Target, the RNA polymerase sigma factor 70 region 4 type 2 domain-containing protein from Ignavibacteriota (possibly one domain of it): MDYLNISNKELNQLLEKSKEGDSKAFSDLSKTIRDISYSYFLSKHHQKRIINIDDVEDLTNNVYLAFAEQFEIITMLENWLRRVLFLTFIRWYKRNKSKVSVELNESIIAEINPVSESVNIDASTALSVLEKFSEEKQEIVKLRFWGDLKFSEIAEKMNKNEAAVKKMFYRTLNEIKEKLD

Starting binder, a nanobody numbered straight along its chain: QVQLQESGGGLVQPGGSLRLSCAASGFTVDDYFMGWFRQAPGKEREFVAASFSGGGATNYADSVKGRFTISTDNAKNTVYLQMNSLNSGDTAVYYCAAVDVLAGPSTRSDKYAYWGQGTQVTVSS

Predicted starting complex, target first:
């Protein structure tokens, strides 16, 4: 997951260089966009909201195509990407209701307001200050914000207790909020 | 049912200002590229401005940059075009348009799925 190793500042620098015609910056940024998108949709597949893995690949490609068409006019990359990931999934979901169970449909709807409702922090702002935190705290926040992983999935990936991961996540968000004051 | 309704057109003197409104129903403006196009008599419909306000993306035609500003009011589900420093070249019928963000923004009118009826803007001395 290359997106765990790149800062928000680096992402925005790559975007600005891409707008100036830097093909290496565009390639590096495109790889990061694909990595974030794949992780996002793969999480949906593990949660059984996307049954066929080939759909994960297709949705990832759709986000890349949207990025390739729009990058010159993006002013807030983090907000753009989070919103496009969500809209890509929901649009696919509405077209493909026969591929998901009724129980998963209600679960998907109930999760429309997960993380942002508990902390009320803009994603672009939170990610911009995250660089000053420990690598462990950065990983948990990035996996949650970009990967849309449940705390149980983050705990498994990081070989940690789920309650500890959840506690660290919310402490980190509170610390971020304090630094923004 | 998707509907776009423009308003705010009229007669204005050169150098004046005007604000166009586009009230949308049947979808949330925050999830779309909302655009403005214009068409002068005998000319092709041309791009003016577009925005995806939910994702922080905006685009302006070179001829209106610095003079026109596109914005949204999500509570009213309405898109605005603030037009300043108007000149005779701005005289046209102005159209509000929308396209799903995943279909991509375009300066080409044939890419937009939904259109309003248009509102006349006339700049004359």
């Amino acid at each position: 997951m290359d997106y765990l190793n790149i800062s928000n500042k680096e992402l925005n620098q790559l975007l600005e260089k891409s707008k100036e015609g830097d093909s290496k910056a565009f390639s590096d940024l495109s790889k990061t966009i694909r990595d974030i998108s794949y992780s996002y949709f793969l999480s949906k597949h593990h949660q059984k909201r996307i049954i066929n893995i080939d759909d994960v690949e297709d949705l990832t490609n759709n986000v890349y195509l949207a990025f390739a068409e729009q990058f010159e006019i993006i002013t807030m990359l983090e907000n753009w990407l989070r919103r496009v990931l969500f809209l890509t999934f929901i649009r696919w979901y509405k077209r493909n209701k026969s591929k998901v169970s009724v129980e998963l449909n209600e679960s998907i709807i109930a999760e429309i307001n997960p993380v942002s409702e508990s902390v009320n922090i803009d994603a672009s702002t939170a990610l911009s200050v995250l660089e000053k935190f420990s690598e462990e705290k950065q990983e948990i926040v990035k996996l949650r914000f970009w990967g849309d992983l449940k705390f149980s999935e983050i705990a498994e990936k990081m070989n940690k207790n789920e309650a500890a991961v959840k506690k660290m996540f919310y402490r980190t968000l509170n610390e971020i909020k304090e630094k923004l004051d | 049912q998707v509907q776009l309704q423009e308003s705010g057109g009229g007669l204005v003197q050169p150098g004046g200002s005007l604000r166009l409104s586009c009230a949308a129903s049947g979808f949330t403006v925050d999830d779309y590229f909302m655009g403005w196009f214009r068409q002068a008599p005998g000319k092709e419909r041309e791009f003016v401005a577009a925005s995806f306000s939910g994702g922080g993306a905006t685009n302006y035609a070179d001829s209106v940059k610095g003079r026109f500003t596109i914005s949204t009011d999500n509570a009213k589900n309405t898109v605005y075009l603030q037009m300043n420093s108007l000149n005779s070249g701005d005289t046209a019928v102005y159209y509000c348009a929308a396209v799903d963000v995943l279909a991509g923004p375009s300066t080409r009118s044939d890419k937009y799925a939904y259109w309003g009826q248009g509102t006349q803007v006339t700049v004359s001395s």

Everything said here about structure and binding comes from computation; none of it has been measured in a laboratory.

## Variant 1: G56P, T58D, L102E

What happens when two CDR2 positions and one in CDR3 change together? In the parent, here the starting binder, the backbones of G56 and T58 hydrogen-bond to the target, G56 at T75 and M76 and T58 at I73. L102 rests its oily side chain on target T88 and R91.

Result: Predicted affinity is much lower, and the parent stays. The model settles on no reliable placement for the new residues, so there are no new contacts to read. One likely factor is that E102 puts a charge where an oily side chain sat, but the three edits cannot be separated.

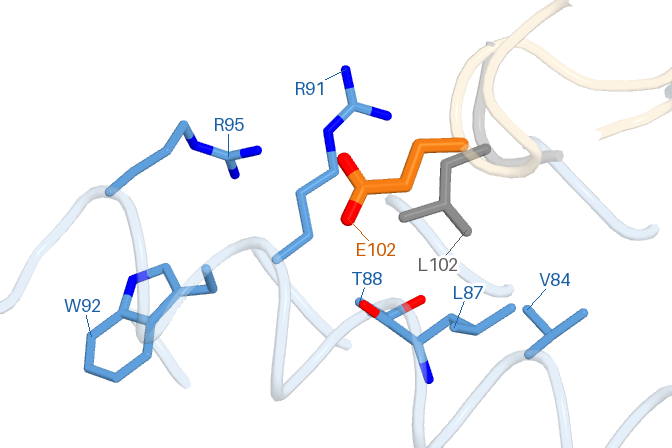
L102E, laid onto the parent's pose, with the old side chain gray, the new one orange and target residues including L87, T88 and R91 blue. Only one of the repeated predictions is pictured each time, with dashes for its possible hydrogen bonds; the description keeps to bonds found in a majority of the models.

## Variant 2: L102D, P105A

Can CDR3 take a shorter acid at 102 and a smaller residue at 105? In the parent, L102 lies against target T88 and R91, while P105 covers Q70 and I73.

Result: This variant is much less likely to bind, by the model, so the parent is unchanged. Neither new residue is placed with confidence. D102 could in principle attract the positive R91, yet any such gain does not show. Perhaps the lost oily surface matters more, with P105A possibly adding to the damage.

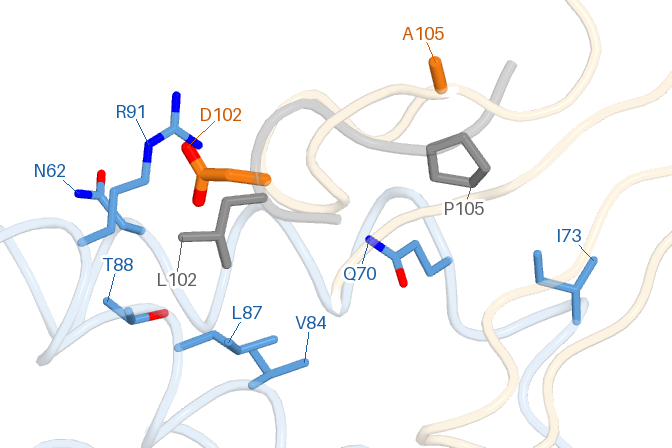
L102D and P105A, laid onto the parent's pose, near target Q70, I73, T88 and R91.

## Variant 3: G55W, D100Q, V101T

How does the interface respond to a large aromatic in CDR2 and two polar residues in CDR3? The backbone of G55 hydrogen-bonds to the backbone of target W80. D100 forms a salt bridge with R91, and the backbone of V101 hydrogen-bonds to Q70.

Result: Predicted affinity drops a long way, and the parent is kept. The new contacts cannot be read with any certainty. Tryptophan is far bulkier than glycine and may not fit at 55, though the CDR3 edits could share the blame.

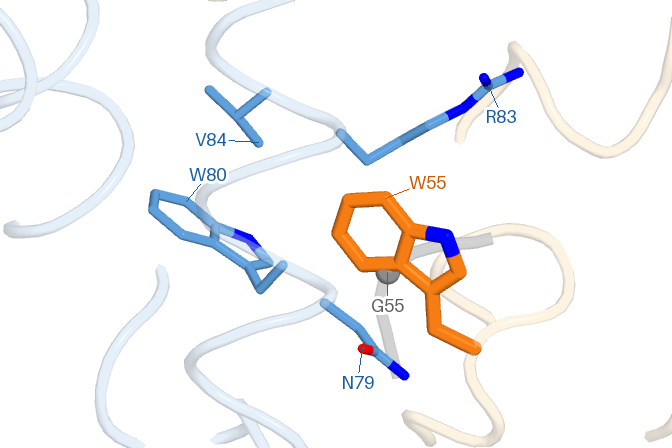
G55W, laid onto the parent's pose, beside target N79, W80, R83 and V84.

## Variant 4: G56R, D100P

What if CDR2 gains a long positive side chain while CDR3 loses a negative one? G56 has no side chain and works through its backbone, which bonds to target T75 and M76. D100 pairs with the positive R91.

Result: By the model, this variant is much less likely to bind; the parent remains. No dependable pose shows where R56 or P100 goes. P100 cannot keep the charge pairing with R91, and R56 adds bulk at a tight turn of contacts, but which edit costs more is unknown.

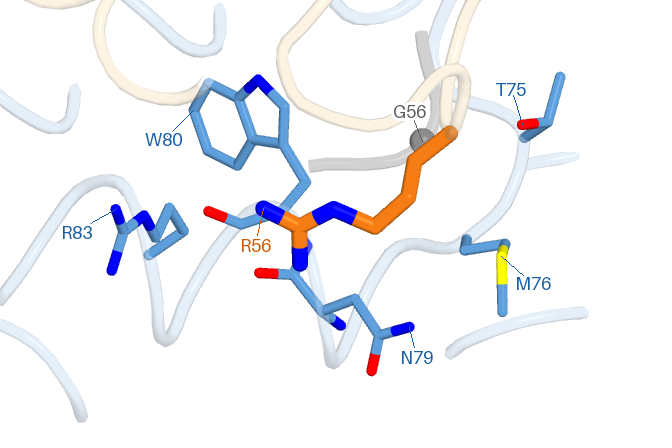
G56R, laid onto the parent's pose, near target T75, M76, N79, W80 and R83.

## Variant 5: A57L, L102F

Do bigger oily side chains help where smaller ones already sit? Both edits stay oily. In the parent, the small A57 in CDR2 touches target I73, and L102 in CDR3 leans on T88 and R91.

Result: Much lower predicted affinity, so nothing is carried forward. The model is unsure of the position of both new side chains. Since oiliness is kept, size is the likelier problem, at one position or both.

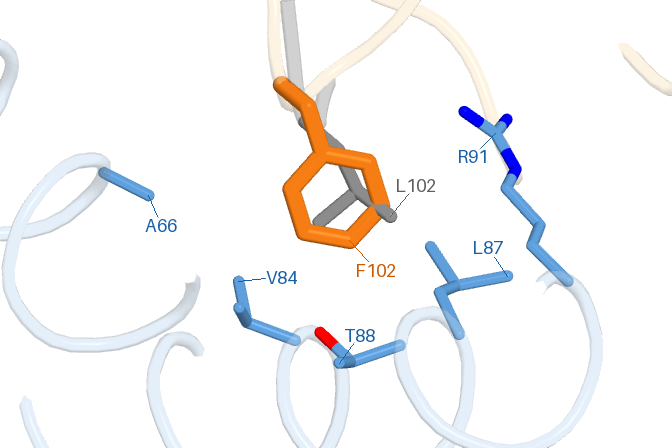
L102F near target A66, V84, L87, T88 and R91.

## Variant 6: D100S, G104Q

Does CDR3 depend on the charge at 100, and does a longer side chain at 104 add anything? D100 makes a salt bridge with target R91. G104 only grazes E69 and Q70.

Result: Predicted affinity is about level with the parent's, and the parent stays. S100 hardly meets R91, Q104 still only brushes E69 and Q70, and the binder's P105 loses its contacts with Q70 and I73. Serine has no charge to pair with R91, so that salt bridge may contribute little overall, unless Q104 offsets its loss.

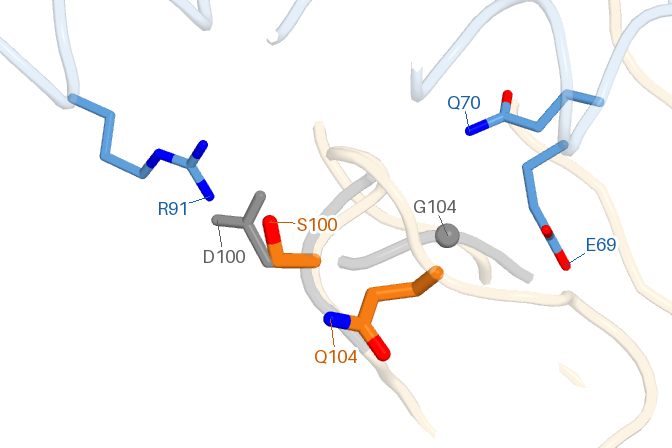
D100S and G104Q near target E69, Q70 and R91.

## Variant 7: D31F, G55K, D100Q

What follows when two acids and a glycine are replaced at once? D31 in CDR1 forms a salt bridge with target R83 and also lies against L87. The backbone of G55 bonds to that of W80, and D100 pairs with R91.

Result: The variant is much less likely to bind, by the model, leaving the parent in place. Its contacts cannot be trusted. Two negative charges facing arginines are gone and a positive one is added, which probably suits this arginine-bearing surface poorly.

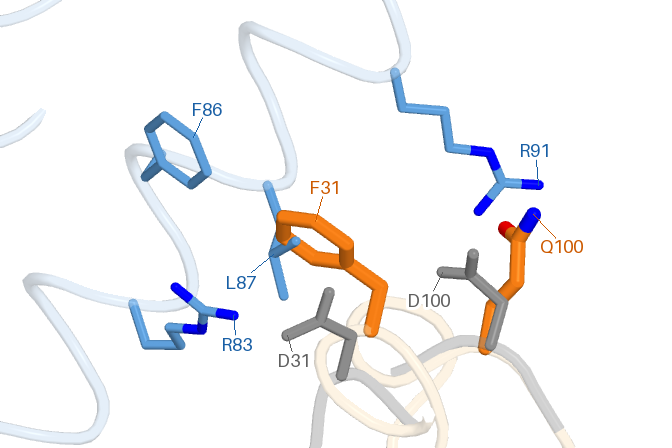
D31F and D100Q, laid onto the parent's pose, near target R83, F86, L87 and R91.

## Variant 8: G55F, N59D, D100E

Can CDR2 accept a phenylalanine at 55 and an acid at 59, with CDR3's acid made longer? G55 offers a backbone bond to target W80, N59 touches I73, and D100 pairs with R91.

Result: Predicted affinity falls sharply; the parent holds. None of the three new residues has a trustworthy position. D100E keeps its negative charge, so lost charge there is not the explanation. Bulk at 55, or a charge placed against the oily I73, is more plausible.

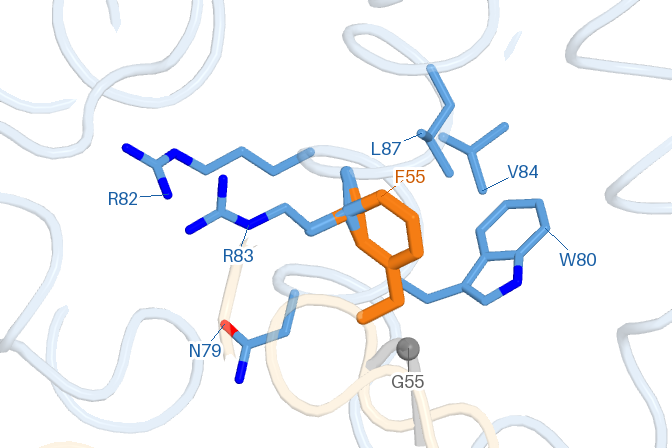
G55F near target N79, W80, R82, R83, V84 and L87.

## Variant 9: D31W, A57M

What do two larger, uncharged side chains do in CDR1 and CDR2? D31 pairs with target R83 and touches L87, and A57 sits against I73.

Result: By the model, binding becomes much less likely, and the parent is retained. Where W31 and M57 settle is unclear. W31 cannot replace the salt bridge to R83, and M57 is much larger than alanine; either could account for the fall.

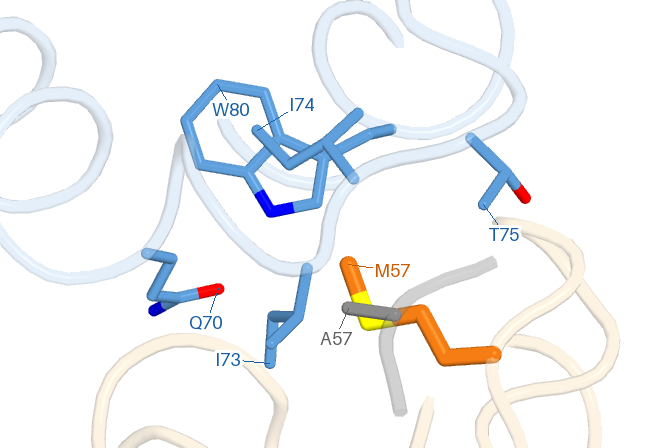
A57M near target Q70, I73, I74, T75 and W80.

## Variant 10: G56S, V101F

What if 56 gains a very small side chain and 101 a large aromatic one? G56 bonds to target T75 and M76 through its backbone. V101 has a backbone hydrogen bond to Q70, with no side-chain packing of note.

Result: Predicted affinity is much higher, and both edits carry forward into a new parent. S56 keeps the backbone bonds and now also meets M76, N79 and W80. F101 keeps its bond to Q70 and covers V84, L87 and T88. Binder S53 gains contact with R83, and G55 trades its bond to W80 for one to T75. The added oily contact at 101 probably helps, but the edits were not tested apart.

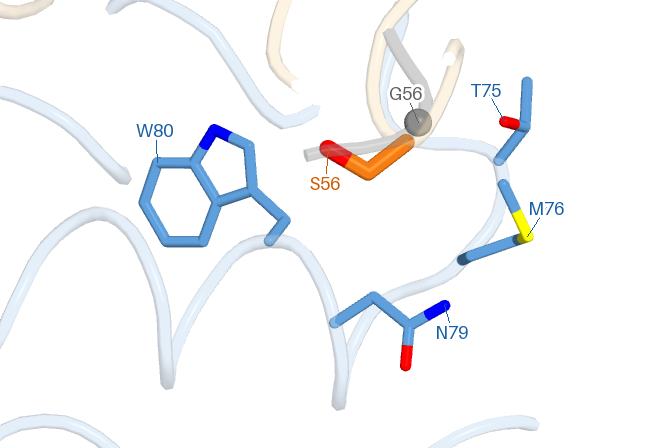
G56S near target T75, M76, N79 and W80.

## Variant 11: A57Y, F101Y

Is a tyrosine as good as the parent's residue at each of these positions? A57 touches target I73. F101 lies over V84, L87 and T88 while its backbone bonds to Q70.

Result: The variant is much less likely to bind, by the model, and the parent stands. No firm placement emerges. Y101 adds a polar group to a side chain that faced mostly oily neighbors, while Y57 adds considerable bulk; the latter fits the earlier variants with larger residues at 57.

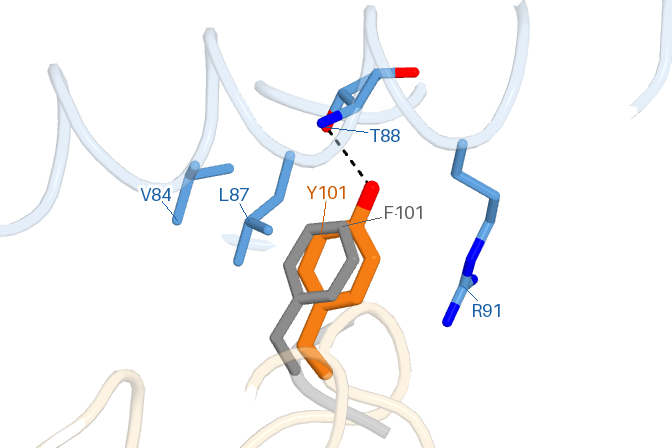
F101Y near target V84, L87, T88 and R91.

## Variant 12: D30R, F33L, S53R

How does the site take two new arginines and a smaller oily residue? In the current parent, D30 makes a salt bridge with target R83, which S53 also touches. F33 rests on Q70 and I73.

Result: Much lower predicted affinity; the parent is unchanged. The new contacts are not resolved. Two positive side chains placed near R83 would be expected to repel it, though F33L may also contribute.

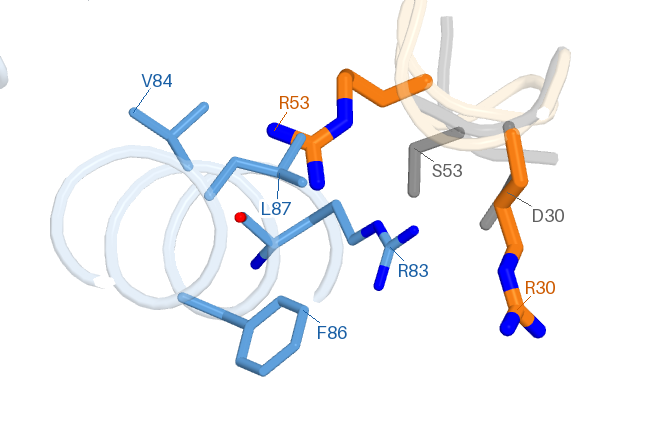
D30R and S53R, laid onto the parent's pose, near target R83, V84, F86 and L87.

## Variant 13: S56Y, A57G, L102R

What comes of enlarging 56, emptying 57 and charging 102? S56 bonds to target T75 and M76 through its backbone and touches M76, N79 and W80. A57 meets I73, and L102 meets R91.

Result: By the model, this variant is much less likely to bind, so the parent stays. Its pose is too uncertain to interpret. R102 sets like charge against R91, a probable handicap, but the other two edits may matter as well.

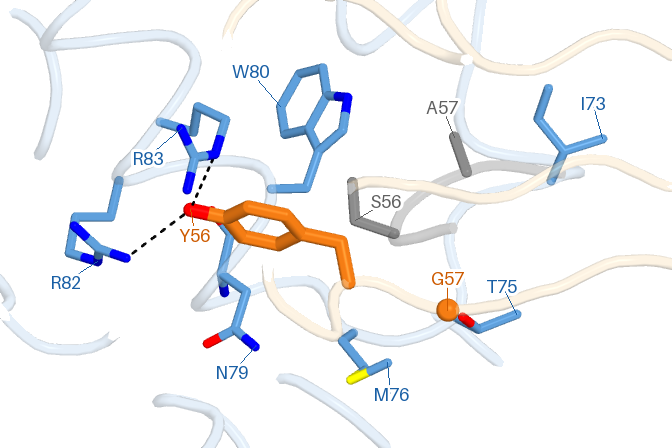
S56Y and A57G near target I73, T75, M76, N79, W80, R82 and R83.

## Variant 14: D30M, S56F

Can CDR1 lose a charge while CDR2 gains an aromatic ring? D30 pairs with target R83. S56 bonds to T75 and M76 through its backbone and sits against M76, N79 and W80.

Result: Predicted affinity hardly moves, and the parent is kept. M30 barely reaches R83, while F56 retains every S56 contact and adds R83; binder S53 loses its touch on that arginine. The extra contact from the larger F56 may make up for the lost charge pairing.

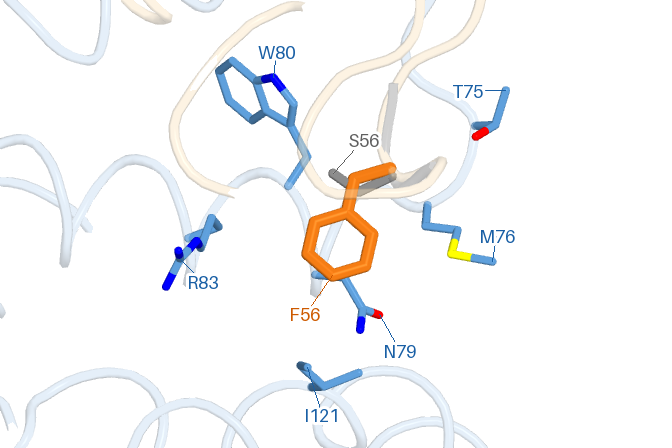
S56F near target T75, M76, N79, W80, R83 and I121.

## Variant 15: S53G, T58I, T107Y

What changes when S53 loses its side chain, 58 turns oily and 107 becomes aromatic? S53 touches target R83, T58 bonds to I73 backbone to backbone, and T107 has no lasting contact with the target.

Result: Predicted affinity is higher, and all three edits join the parent. Yet the contacts do not explain it. G53 scarcely meets R83, I58 simply keeps the bond to I73, and Y107 gains nothing steady. Elsewhere, D30 loses its salt bridge with R83 and P105 its contact with Q70.

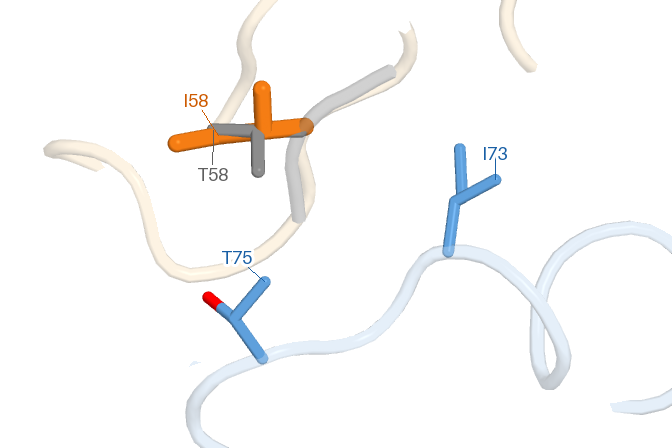
T58I near target I73 and T75.

## Variant 16: F52W, A57L, L102Q

Does a larger aromatic at 52 work alongside changes at 57 and 102? F52 lies against target W80, R83, V84 and L87. A57 touches I73, and L102 touches R91.

Result: The variant is much less likely to bind, by the model; the parent remains. Nothing can be read from the uncertain pose. Q102 is polar where leucine was oily, and both W52 and L57 are larger than what they replace, so the cause stays open.

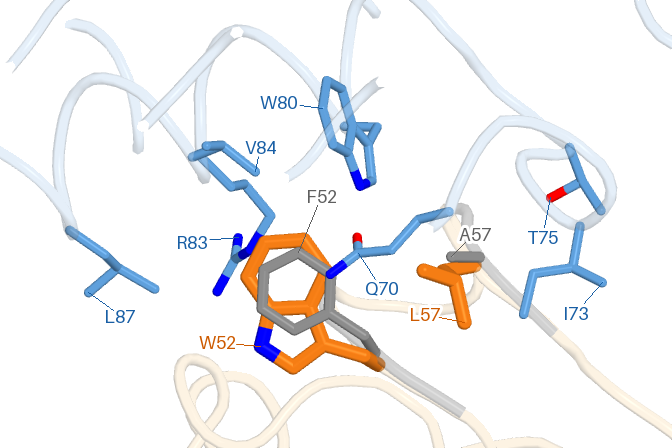
F52W and A57L near target Q70, I73, T75, W80, R83, V84 and L87.

## Variant 17: F33Y, S56G, I58T

What if two carried-forward edits are reversed while F33 gains a polar group? F33 rests on target Q70 and I73. S56 combines backbone bonds to T75 and M76 with side-chain contact to M76, N79 and W80, and I58 bonds to I73 through its backbone.

Result: Predicted affinity is lower, so the parent is kept. Y33 holds its old contacts and adds hydrogen bonds to Q70 and W80. G56 keeps only its backbone bonds, T58 keeps its own, and F101 loses T88. The missing side-chain contact at 56 may outweigh the new bonds.

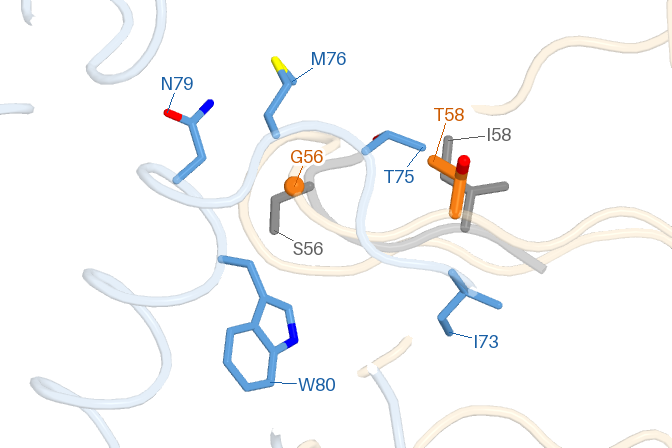
S56G and I58T near target I73, T75, M76, N79 and W80.

## Variant 18: F33L, S56D

Can a smaller oily residue at 33 and an acid at 56 hold the site? F33 covers target Q70 and I73; S56 sits against M76, N79 and W80 and bonds through its backbone to T75 and M76.

Result: Much lower predicted affinity, and the parent stays. The model gives no clear view of either new residue. L33 lacks the aromatic ring of phenylalanine, and D56 brings a charge that serine lacks; either may be at fault.

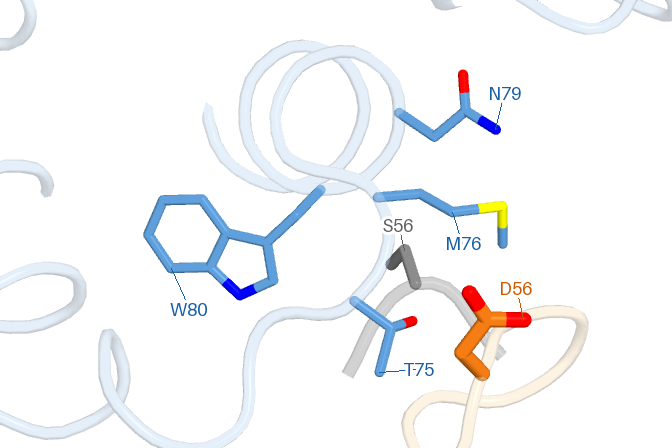
S56D, laid onto the parent's pose, near target T75, M76, N79 and W80.

## The best design

The best design overall is variant 15, which carries S53G, G56S, T58I, V101F and T107Y. Its predicted affinity is much higher than the starting binder's.

Final binder: QVQLQESGGGLVQPGGSLRLSCAASGFTVDDYFMGWFRQAPGKEREFVAASFGGGSAINYADSVKGRFTISTDNAKNTVYLQMNSLNSGDTAVYYCAAVDFLAGPSYRSDKYAYWGQGTQVTVSS

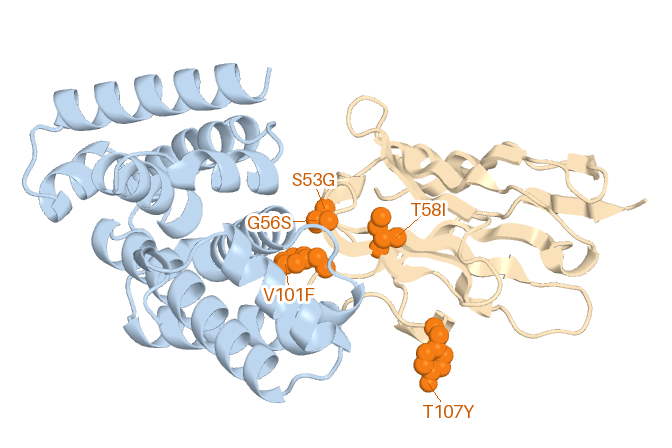
The whole final complex, with the target pale blue, the binder pale orange and the side chains that differ from the start shown as orange spheres.

## What this target wants from a binder

The predictions favor an oily, aromatic core. Binder F101 covers target V84, L87, T88 and R91, F52 covers W80, R83, V84 and L87, and F33 rests on Q70 and I73. No variant that altered any of these three phenylalanines beat its parent, though each carried other edits too.

Around that core, small residues look safest in CDR2. Every replacement tried at 55 and 57 came with a large predicted loss, always in company. Position 56 suits serine, and phenylalanine was tolerated there; proline, arginine, tyrosine and aspartate all appeared in much weaker variants. Isoleucine at 58 belongs to the best design, but its own share is unknown.

L102 is best left as leucine, since acidic, basic, polar and aromatic substitutes all appeared in much weaker variants. Acids facing the target's arginines make chemical sense, and D31 pairing with R83 is worth keeping. D100 and D30 seem less critical, because variants with D100S or D30M held level. Added positive charge near R83 and R91 is best avoided.